# Substitutions in a minibinder against CcmA

The target was the cell shape determination protein CcmA from Acetobacter.

Target sequence: MSQSDQKPKKPSIIIGRGSYTPDMVLKAPLAVEIEGVVTNSTIEASDINLHPGGTASGTLTASVVVVEGLLEKAVVKADQIFISDTAEVSDCEIEVPNAEGLQISAIAKLYGKVTFTMPPRKQSAAKA

Starting binder: GVRIEKDKEENRVRLYITDMEPGAEVMAKFYLPDDPKRYLEIEIRKLDSGKLIVEVNEFVEDEQ

Nothing was measured at the bench: all structures and effects on binding are a model's predictions.

## The second strand and its surroundings

Trial 1 made the substitutions L15F and Y16I. The binder's Leu15 had packed against the target's Ile13 and Ile15, and Tyr16 had rested on the target's Gly16. The variant was predicted to bind worse, so the starting design remained the template, the best design so far. Phe15 kept leucine's contacts, while Ile16 only grazed the target's Arg17 and Ser19. A flat ring may cover a glycine better than a branched side chain does, though either substitution could have been responsible.

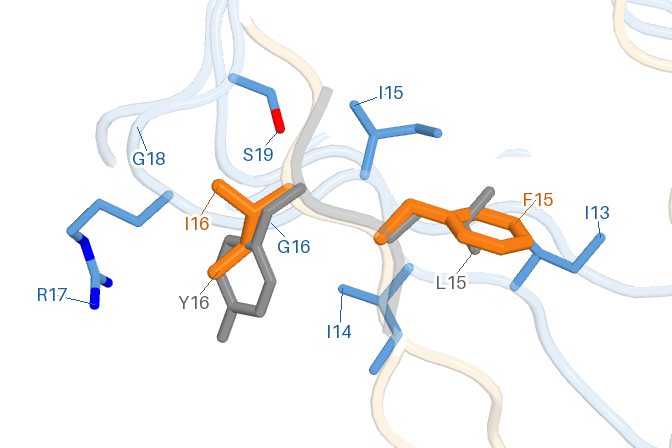
L15F and Y16I near the target's Ile13 to Ser19, with old side chains in gray, new ones in orange and target residues in blue. Here and below, any dashes link polar atoms that lie close in one sampled model; the text goes by what most predictions agree on, which may be fewer bonds.

Trial 2 introduced L40R on the fourth strand, where leucine had touched the target's Pro11 and Leu30. This was predicted to destabilize the complex and was dropped. Arg40 reached the same residues and new contacts formed elsewhere, but the binder's Leu32 and Glu58 left Pro11. A charged group probably suited this nonpolar patch less well.

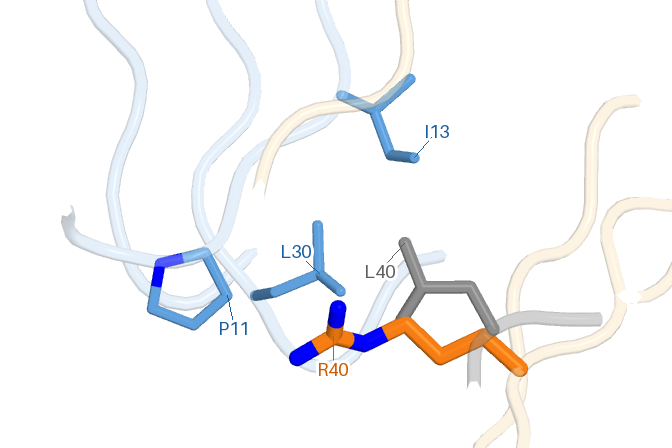
L40R beside the target's Pro11, Ile13 and Leu30.

Trial 3 combined R14Y and A28E. Arg14 had packed on the target's Ile14 and formed a salt bridge with its Glu35; Ala28 had no lasting contact. The pair was predicted to stabilize the complex and entered the template. Tyr14 kept the packing without the salt bridge, Glu28 stayed clear of the target, and the binder's Ile42 reached the target's Ile13. A ring covering isoleucine may be worth more than an exposed ion pair, but the substitutions were not tested separately.

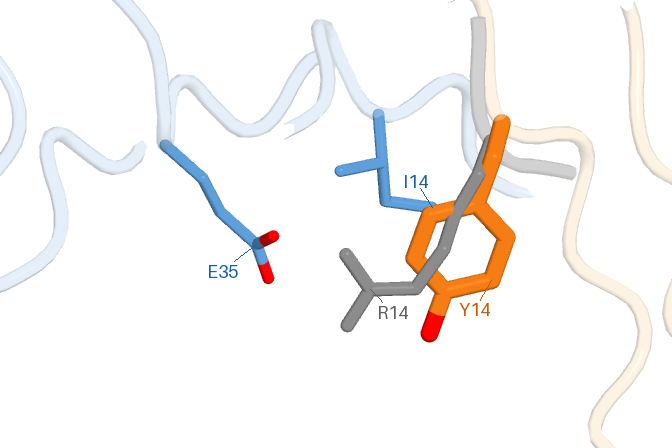
R14Y with the target's Ile14 and Glu35.

Trial 4 paired T18N with L52I. Thr18 had only brushed the target's Gly18 and Tyr20. Leu52, on the fifth strand, had packed on the target's Thr21 and Met24 and made backbone hydrogen bonds to Asp23 and Val25. Better binding was predicted, and both were carried forward. Asn18 hydrogen-bonded to the backbone of Gly18 and Tyr20 and packed on Ser19, while the neighboring Ile17 exchanged a backbone bond to Tyr20 for one to Thr21. Ile52 lost its Thr21 contact but kept the rest. The amide's bonds offered a plausible explanation, although isoleucine's preference for strands could also have helped.

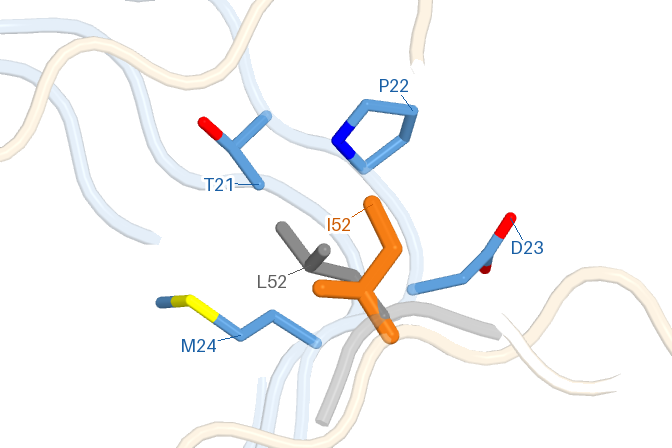
L52I beside the target's Thr21, Pro22, Asp23 and Met24.

Trial 5 tested L15E alone. Besides packing on the target's Ile13 and Ile15, Leu15 had formed backbone hydrogen bonds with Ile14 and Gly16. The prediction was for far worse binding, and the template stood. The binder shifted on the target, Glu15 held no stable contact, and the binder's Asn11 lost its hold around the target's Pro11 and Ser12. Burying a carboxylate against isoleucines is costly, which probably explained the displacement.

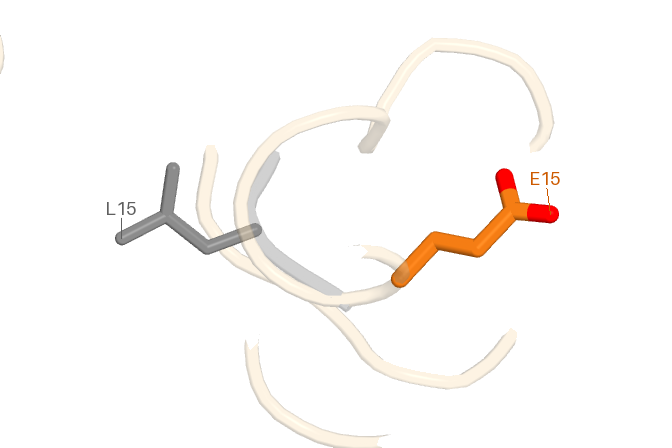
L15E, with the old binder laid onto the new pose and no target residue close enough to draw.

Trial 6 made Y14F and I42T. Tyr14 had lain on the target's Ile14, and Ile42 had been in only marginal contact with its Ile13. Together they were predicted to destabilize the complex, and neither was kept. Phe14 still covered Ile14, but Thr42 made no lasting contact, and the binder's Val13 stopped packing on Ile13. A more polar residue at 42 may have loosened that hydrophobic cluster, though the missing tyrosine hydroxyl could also have mattered.

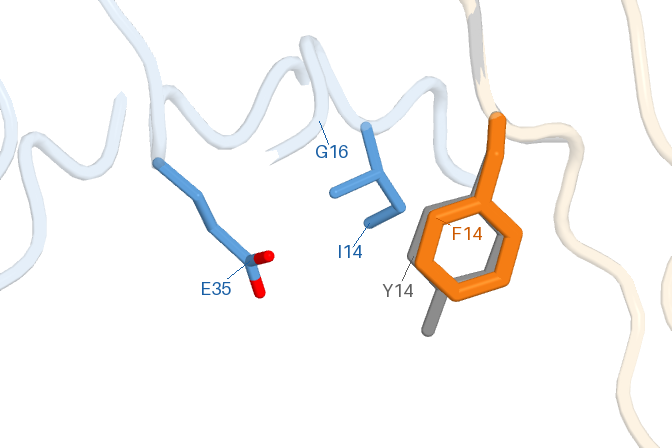
Y14F near the target's Ile14, Gly16 and Glu35.

## The two paired strands and nearby loops

Trial 7 brought in K51Y and I52F. Lys51 had packed on the target's Val25, and Ile52 on its Met24. The design was predicted to bind worse and was set aside. Tyr51 touched Asp23 instead of Val25, and Phe52 added Thr21 while keeping the backbone pairing. Across the interface, the binder's Asn18 lost its bond to Gly18 and its packing on Ser19. The bulky rings may have disturbed the fit of the neighboring target loop.

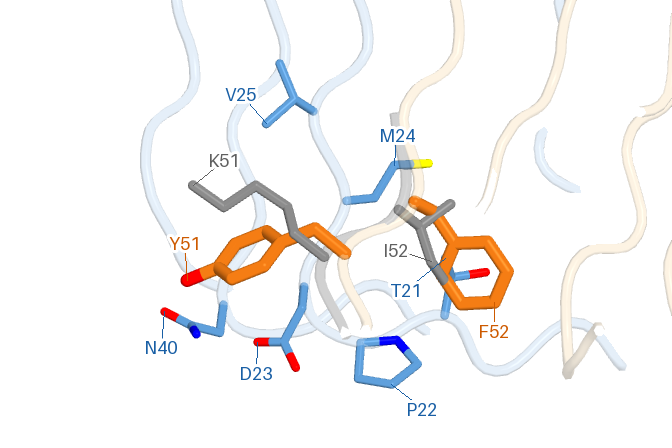
K51Y and I52F near the target's Thr21 to Val25 and Asn40.

Trial 8 joined Y16F to P36D. Tyr16 had covered the target's Gly16, whereas Pro36 sat in a loop without steady target contact. Predicted binding worsened, leaving the template unchanged. Phe16 still covered Gly16 and Asp36 found no partner, but the binder's Val13 and Val56 stopped packing on the target's Ile13 and Pro29, respectively. Contacts at the substituted positions did not explain the result.

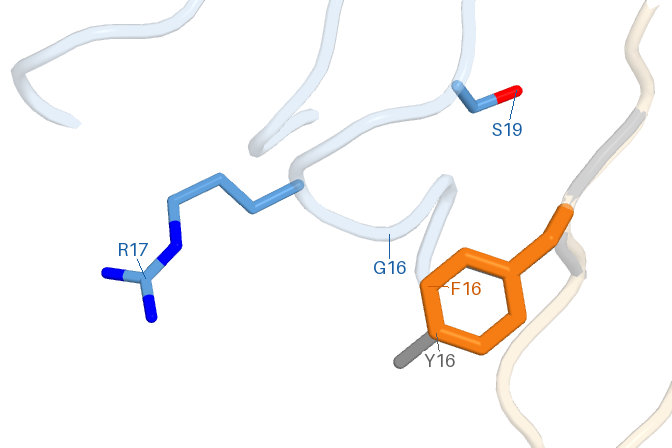
Y16F beside the target's Gly16, Arg17 and Ser19.

Trial 9 tried L15Y with L32H. Leu15 had sat against the target's Ile13 and Ile15, and Leu32, in a loop, against its Pro11. The pair was predicted to destabilize the complex severely and was rejected. No reliable binding arrangement emerged, so new contacts could not be read. A large, hydroxyl-bearing ring might have fitted poorly at 15, but histidine's share of the loss was unknown.

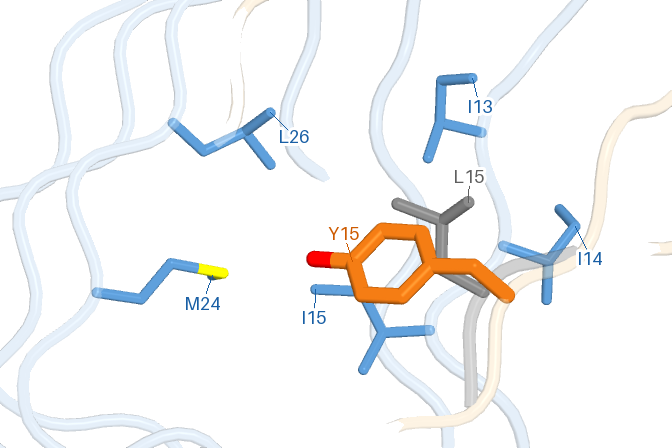
L15Y with the target's Ile13, Ile14, Ile15, Met24 and Leu26.

Trial 10 consisted of R12E and A24E. Arg12 had packed on the target's Ile14, and Ala24 had no regular partner. Predicted binding stayed about the same, and the template was retained. Glu12 also packed on Ile14, while Glu24 remained out of contact. Tolerance of a charge reversal suggested that position 12 touched the target mainly through the nonpolar stem of its side chain.

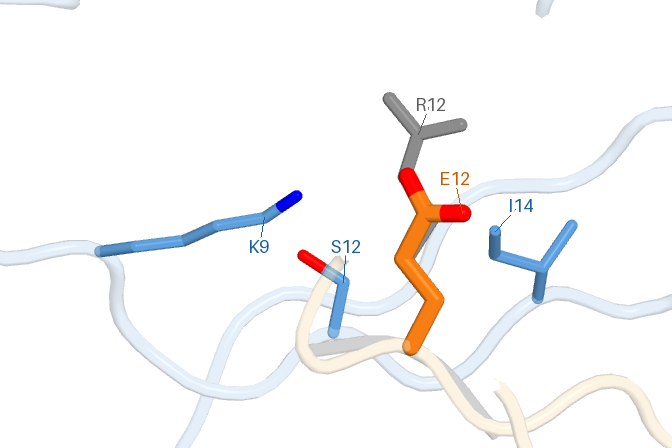
R12E near the target's Lys9, Ser12 and Ile14.

Trial 11 used R12E again, now with N18Q. Arg12 had touched the target's Ile14, and Asn18 had bonded to the backbone of its Gly18 and Tyr20. This variant was predicted to bind far worse and was discarded. Glu12 kept its packing, but Gln18 merely skimmed Gly18 and Tyr20, and the nearby backbone bonds rearranged. Since R12E had been tolerated in trial 10, N18Q was the likelier cause: an extra methylene probably carried the amide out of bonding position.

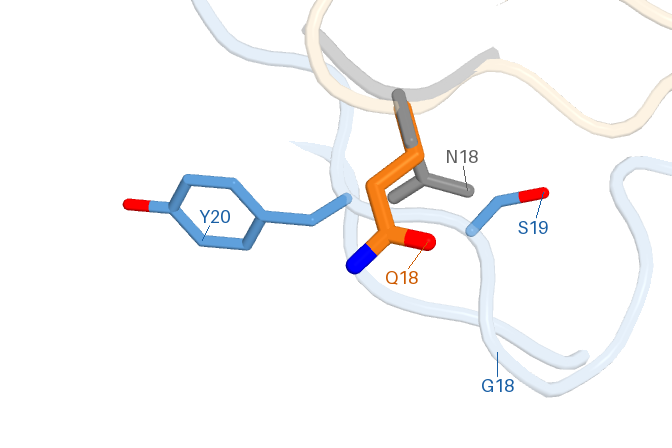
N18Q beside the target's Gly18, Ser19 and Tyr20.

Trial 12 made Q64N at the binder's C-terminus, where glutamine had no lasting target contact. It was predicted to leave binding essentially unchanged and was not adopted. Asn64 was equally detached, so shortening this side chain presumably had nothing to disrupt.

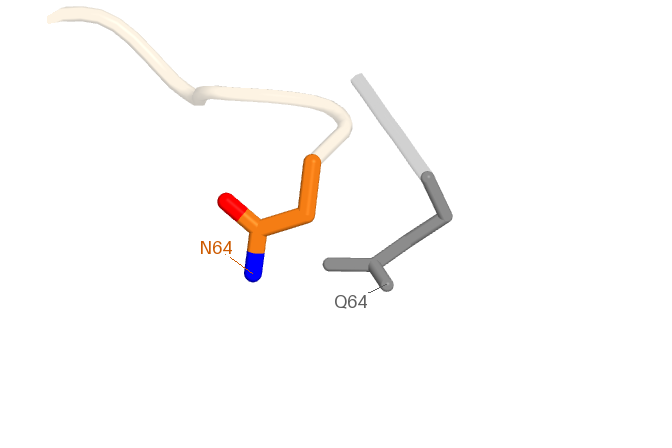
Q64N, with the old binder laid onto the new pose and no target residue within drawing range.

Trial 13 tested Y16F by itself, at the ring lying on the target's Gly16. The complex was predicted to be about as stable as before, and the template kept tyrosine. Phe16 made the same contact, so the hydroxyl appeared dispensable. This pointed to P36D as the likely liability in trial 8, perhaps because proline had helped shape the binder's loop.

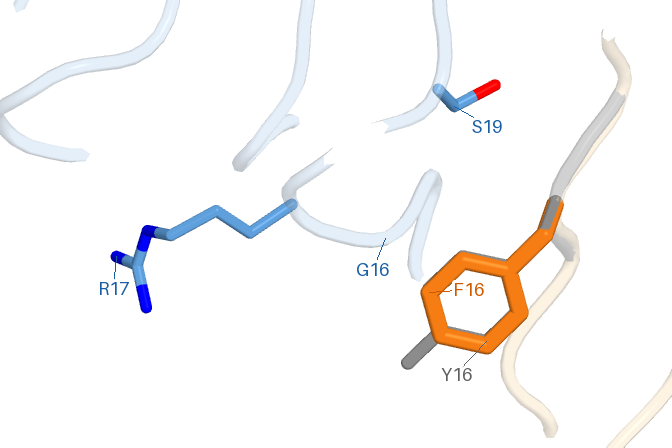
Y16F alone, with the target's Gly16, Arg17 and Ser19.

## Around the target's N-terminal segment and the interface edges

Trial 14 introduced L32Y, where leucine had touched only the target's Pro11. The substitution was predicted to stabilize the complex and joined the template. Tyr32 lay along the target's Pro8, Lys9, Lys10 and Pro11. Around it, the binder's Phe30 reached Pro11, Asp35 reached Pro8, and Asn11 bonded to the backbone of Lys10. Aromatic rings pack well against prolines and lysine stems, so tyrosine probably gave this stretch a broader surface to settle on.

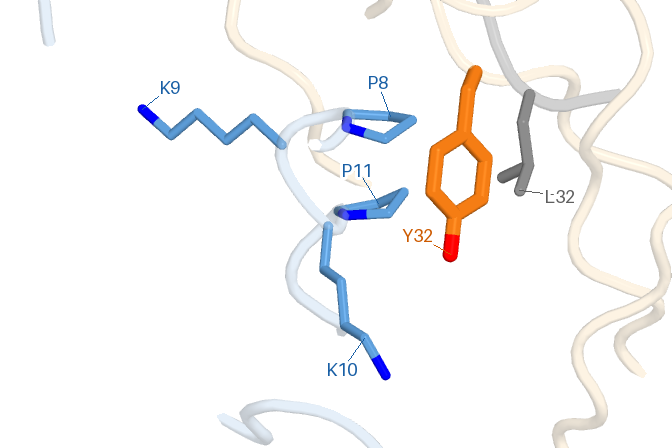
L32Y with the target's Pro8, Lys9, Lys10 and Pro11.

Trial 15 made M27V on the third strand, where methionine had no steady contact with the target. Little difference in binding was predicted, and the template stayed as it was. Val27 also lay outside the interface, and the strand apparently accepted either side chain.

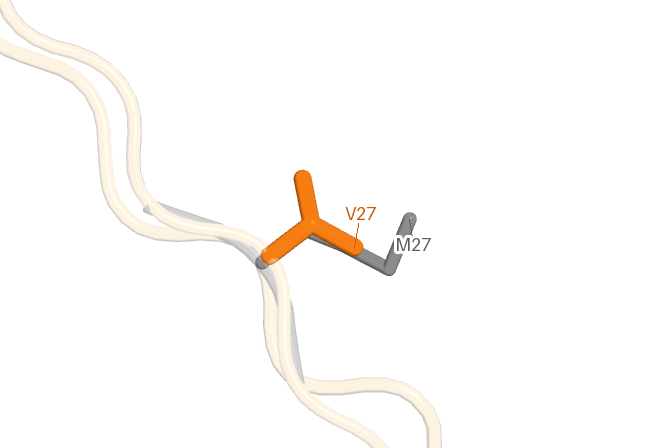
M27V, with no target residue near enough to be shown.

Trial 16 tested E58L. In the current template, Glu58 had formed a salt bridge with the target's Lys10. Leucine was predicted to destabilize the complex and was not kept. It found no lasting contact, and the binder's Tyr32 lost its packing on Lys9. The charge pair had probably helped hold the lysine-bearing segment against the binder.

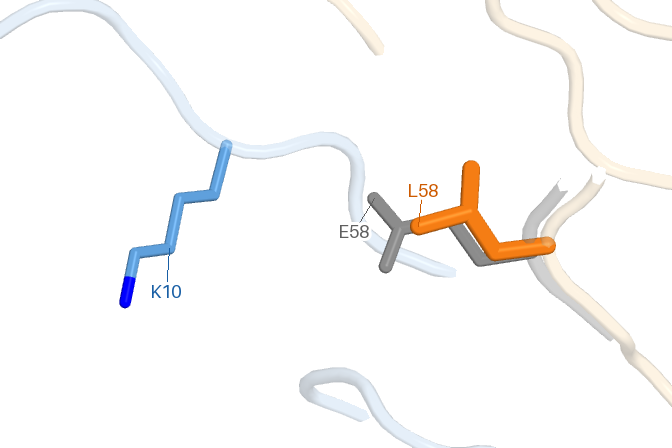
E58L beside the target's Lys10.

Trial 17 combined D35L and I52S. Asp35 had packed on the target's Pro8, and Ile52 on its Met24. Worse binding was predicted, so both were dropped. Leu35 left Pro8, and the binder's Tyr32 and Ile42 lost contact with Lys9 and Ile13, respectively. Ser52 kept the backbone pairing and still touched Met24, though serine offers little nonpolar surface. Either site could have accounted for the loss.

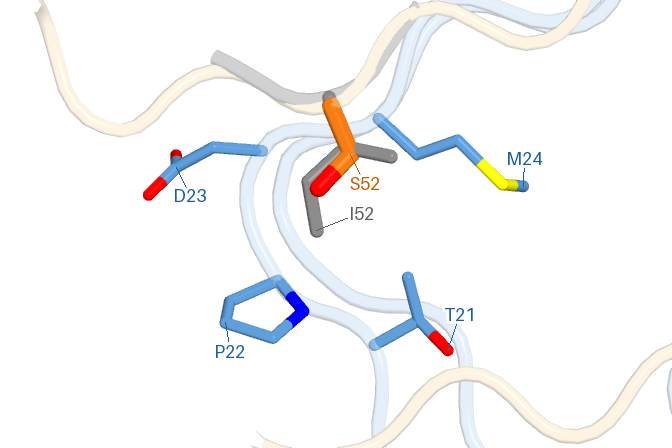
I52S near the target's Thr21, Pro22, Asp23 and Met24.

Trial 18 paired Y16F with E63P. Tyr16 had rested on the target's Gly16, while Glu63 in the tail had no stable partner. The pair was predicted to bind about as well as the template, which was retained. Phe16 again preserved the contact, and Pro63 stayed off the target, consistent with a dispensable hydroxyl and an uninvolved tail.

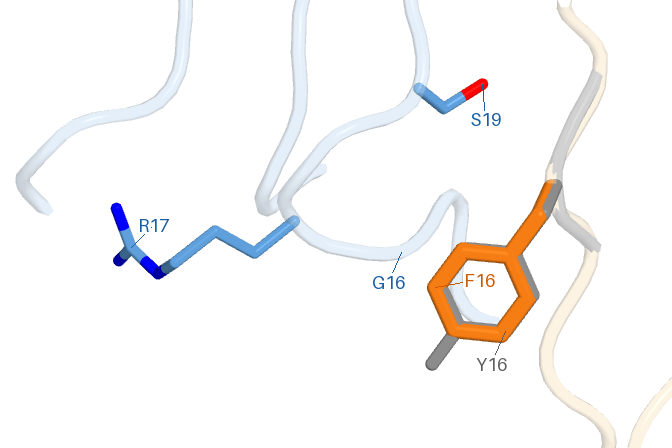
Y16F near the target's Gly16, Arg17 and Ser19.

Trial 19 made N18G and D34N. Asn18 had bonded to the backbone of the target's Gly18 and Tyr20; Asp34 had packed on its Pro8 and bonded to the backbone of Lys9. The combination was predicted to destabilize the complex and was not adopted. Gly18 of the binder only brushed Tyr20, Asn34 only brushed Pro8, and Tyr32 slipped off Lys9. Both substitutions removed hydrogen bonds, so both may have contributed.

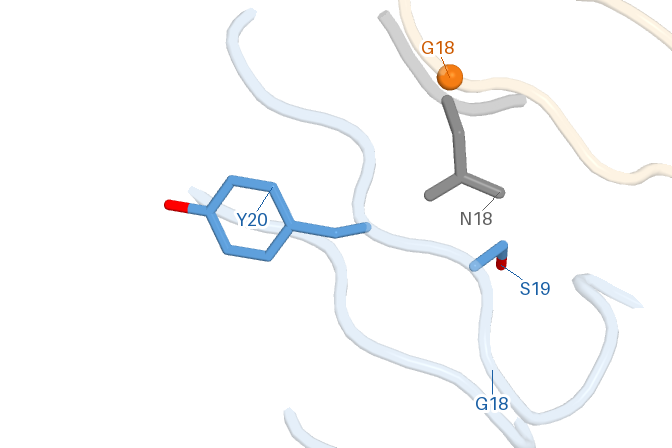
N18G beside the target's Gly18, Ser19 and Tyr20.

## What CcmA wants from a binder

The best design came from trial 14 and carried R14Y, T18N, A28E, L32Y and L52I. It was predicted to bind far better than the starting design, with a confidently modelled interface.

Final binder: GVRIEKDKEENRVYLYINDMEPGAEVMEKFYYPDDPKRYLEIEIRKLDSGKIIVEVNEFVEDEQ

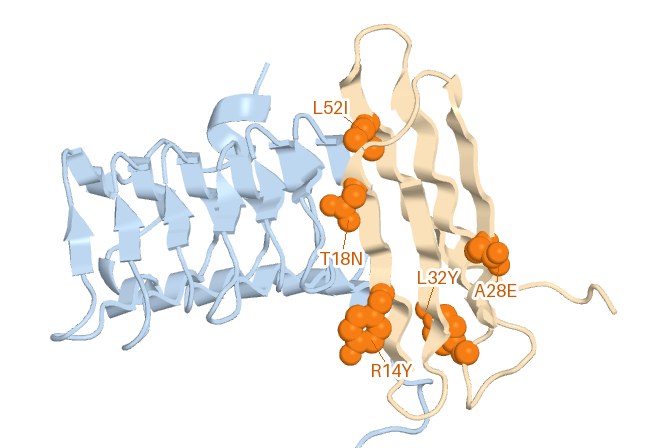
The final complex, with the target in pale blue, the binder in pale orange and side chains that differ from the start as orange spheres.

The predictions favored a binder that paired backbones with the target along two strands: binder residues 11 to 17 followed the target's Ser12 to Thr21, and residues 52 to 56 followed Asp23 to Lys27. Nonpolar side chains filled in this framework, with Val13, Leu15, Ile42 and Val56 around the target's Ile13, Ile52 and Val54 on Met24, and Leu40 on Pro11 and Leu30. Leucine was the best residue tried at 15. The best design also laid Tyr14 over the target's Ile14, and either tyrosine or phenylalanine served at 16, over Gly16.

At the edges, the predictions favored asparagine at 18, whose short amide reached the target's loop backbone, and tyrosine at 32 along Pro8 to Pro11. Glutamate at 58 complemented the target's Lys10, with Asp34 and Asp35 lying beside Pro8. The binder's positions 12, 24, 27, 63 and 64 tolerated the substitutions tried.

The predictions argued against charge at 15 or 40 and against removing the acid at 58. With less certainty, because these came paired with other substitutions, they also disfavored rings at 15, 51 and 52, a longer or absent side chain at 18, small polar residues at 42 and 52, and replacing Pro36 with aspartate.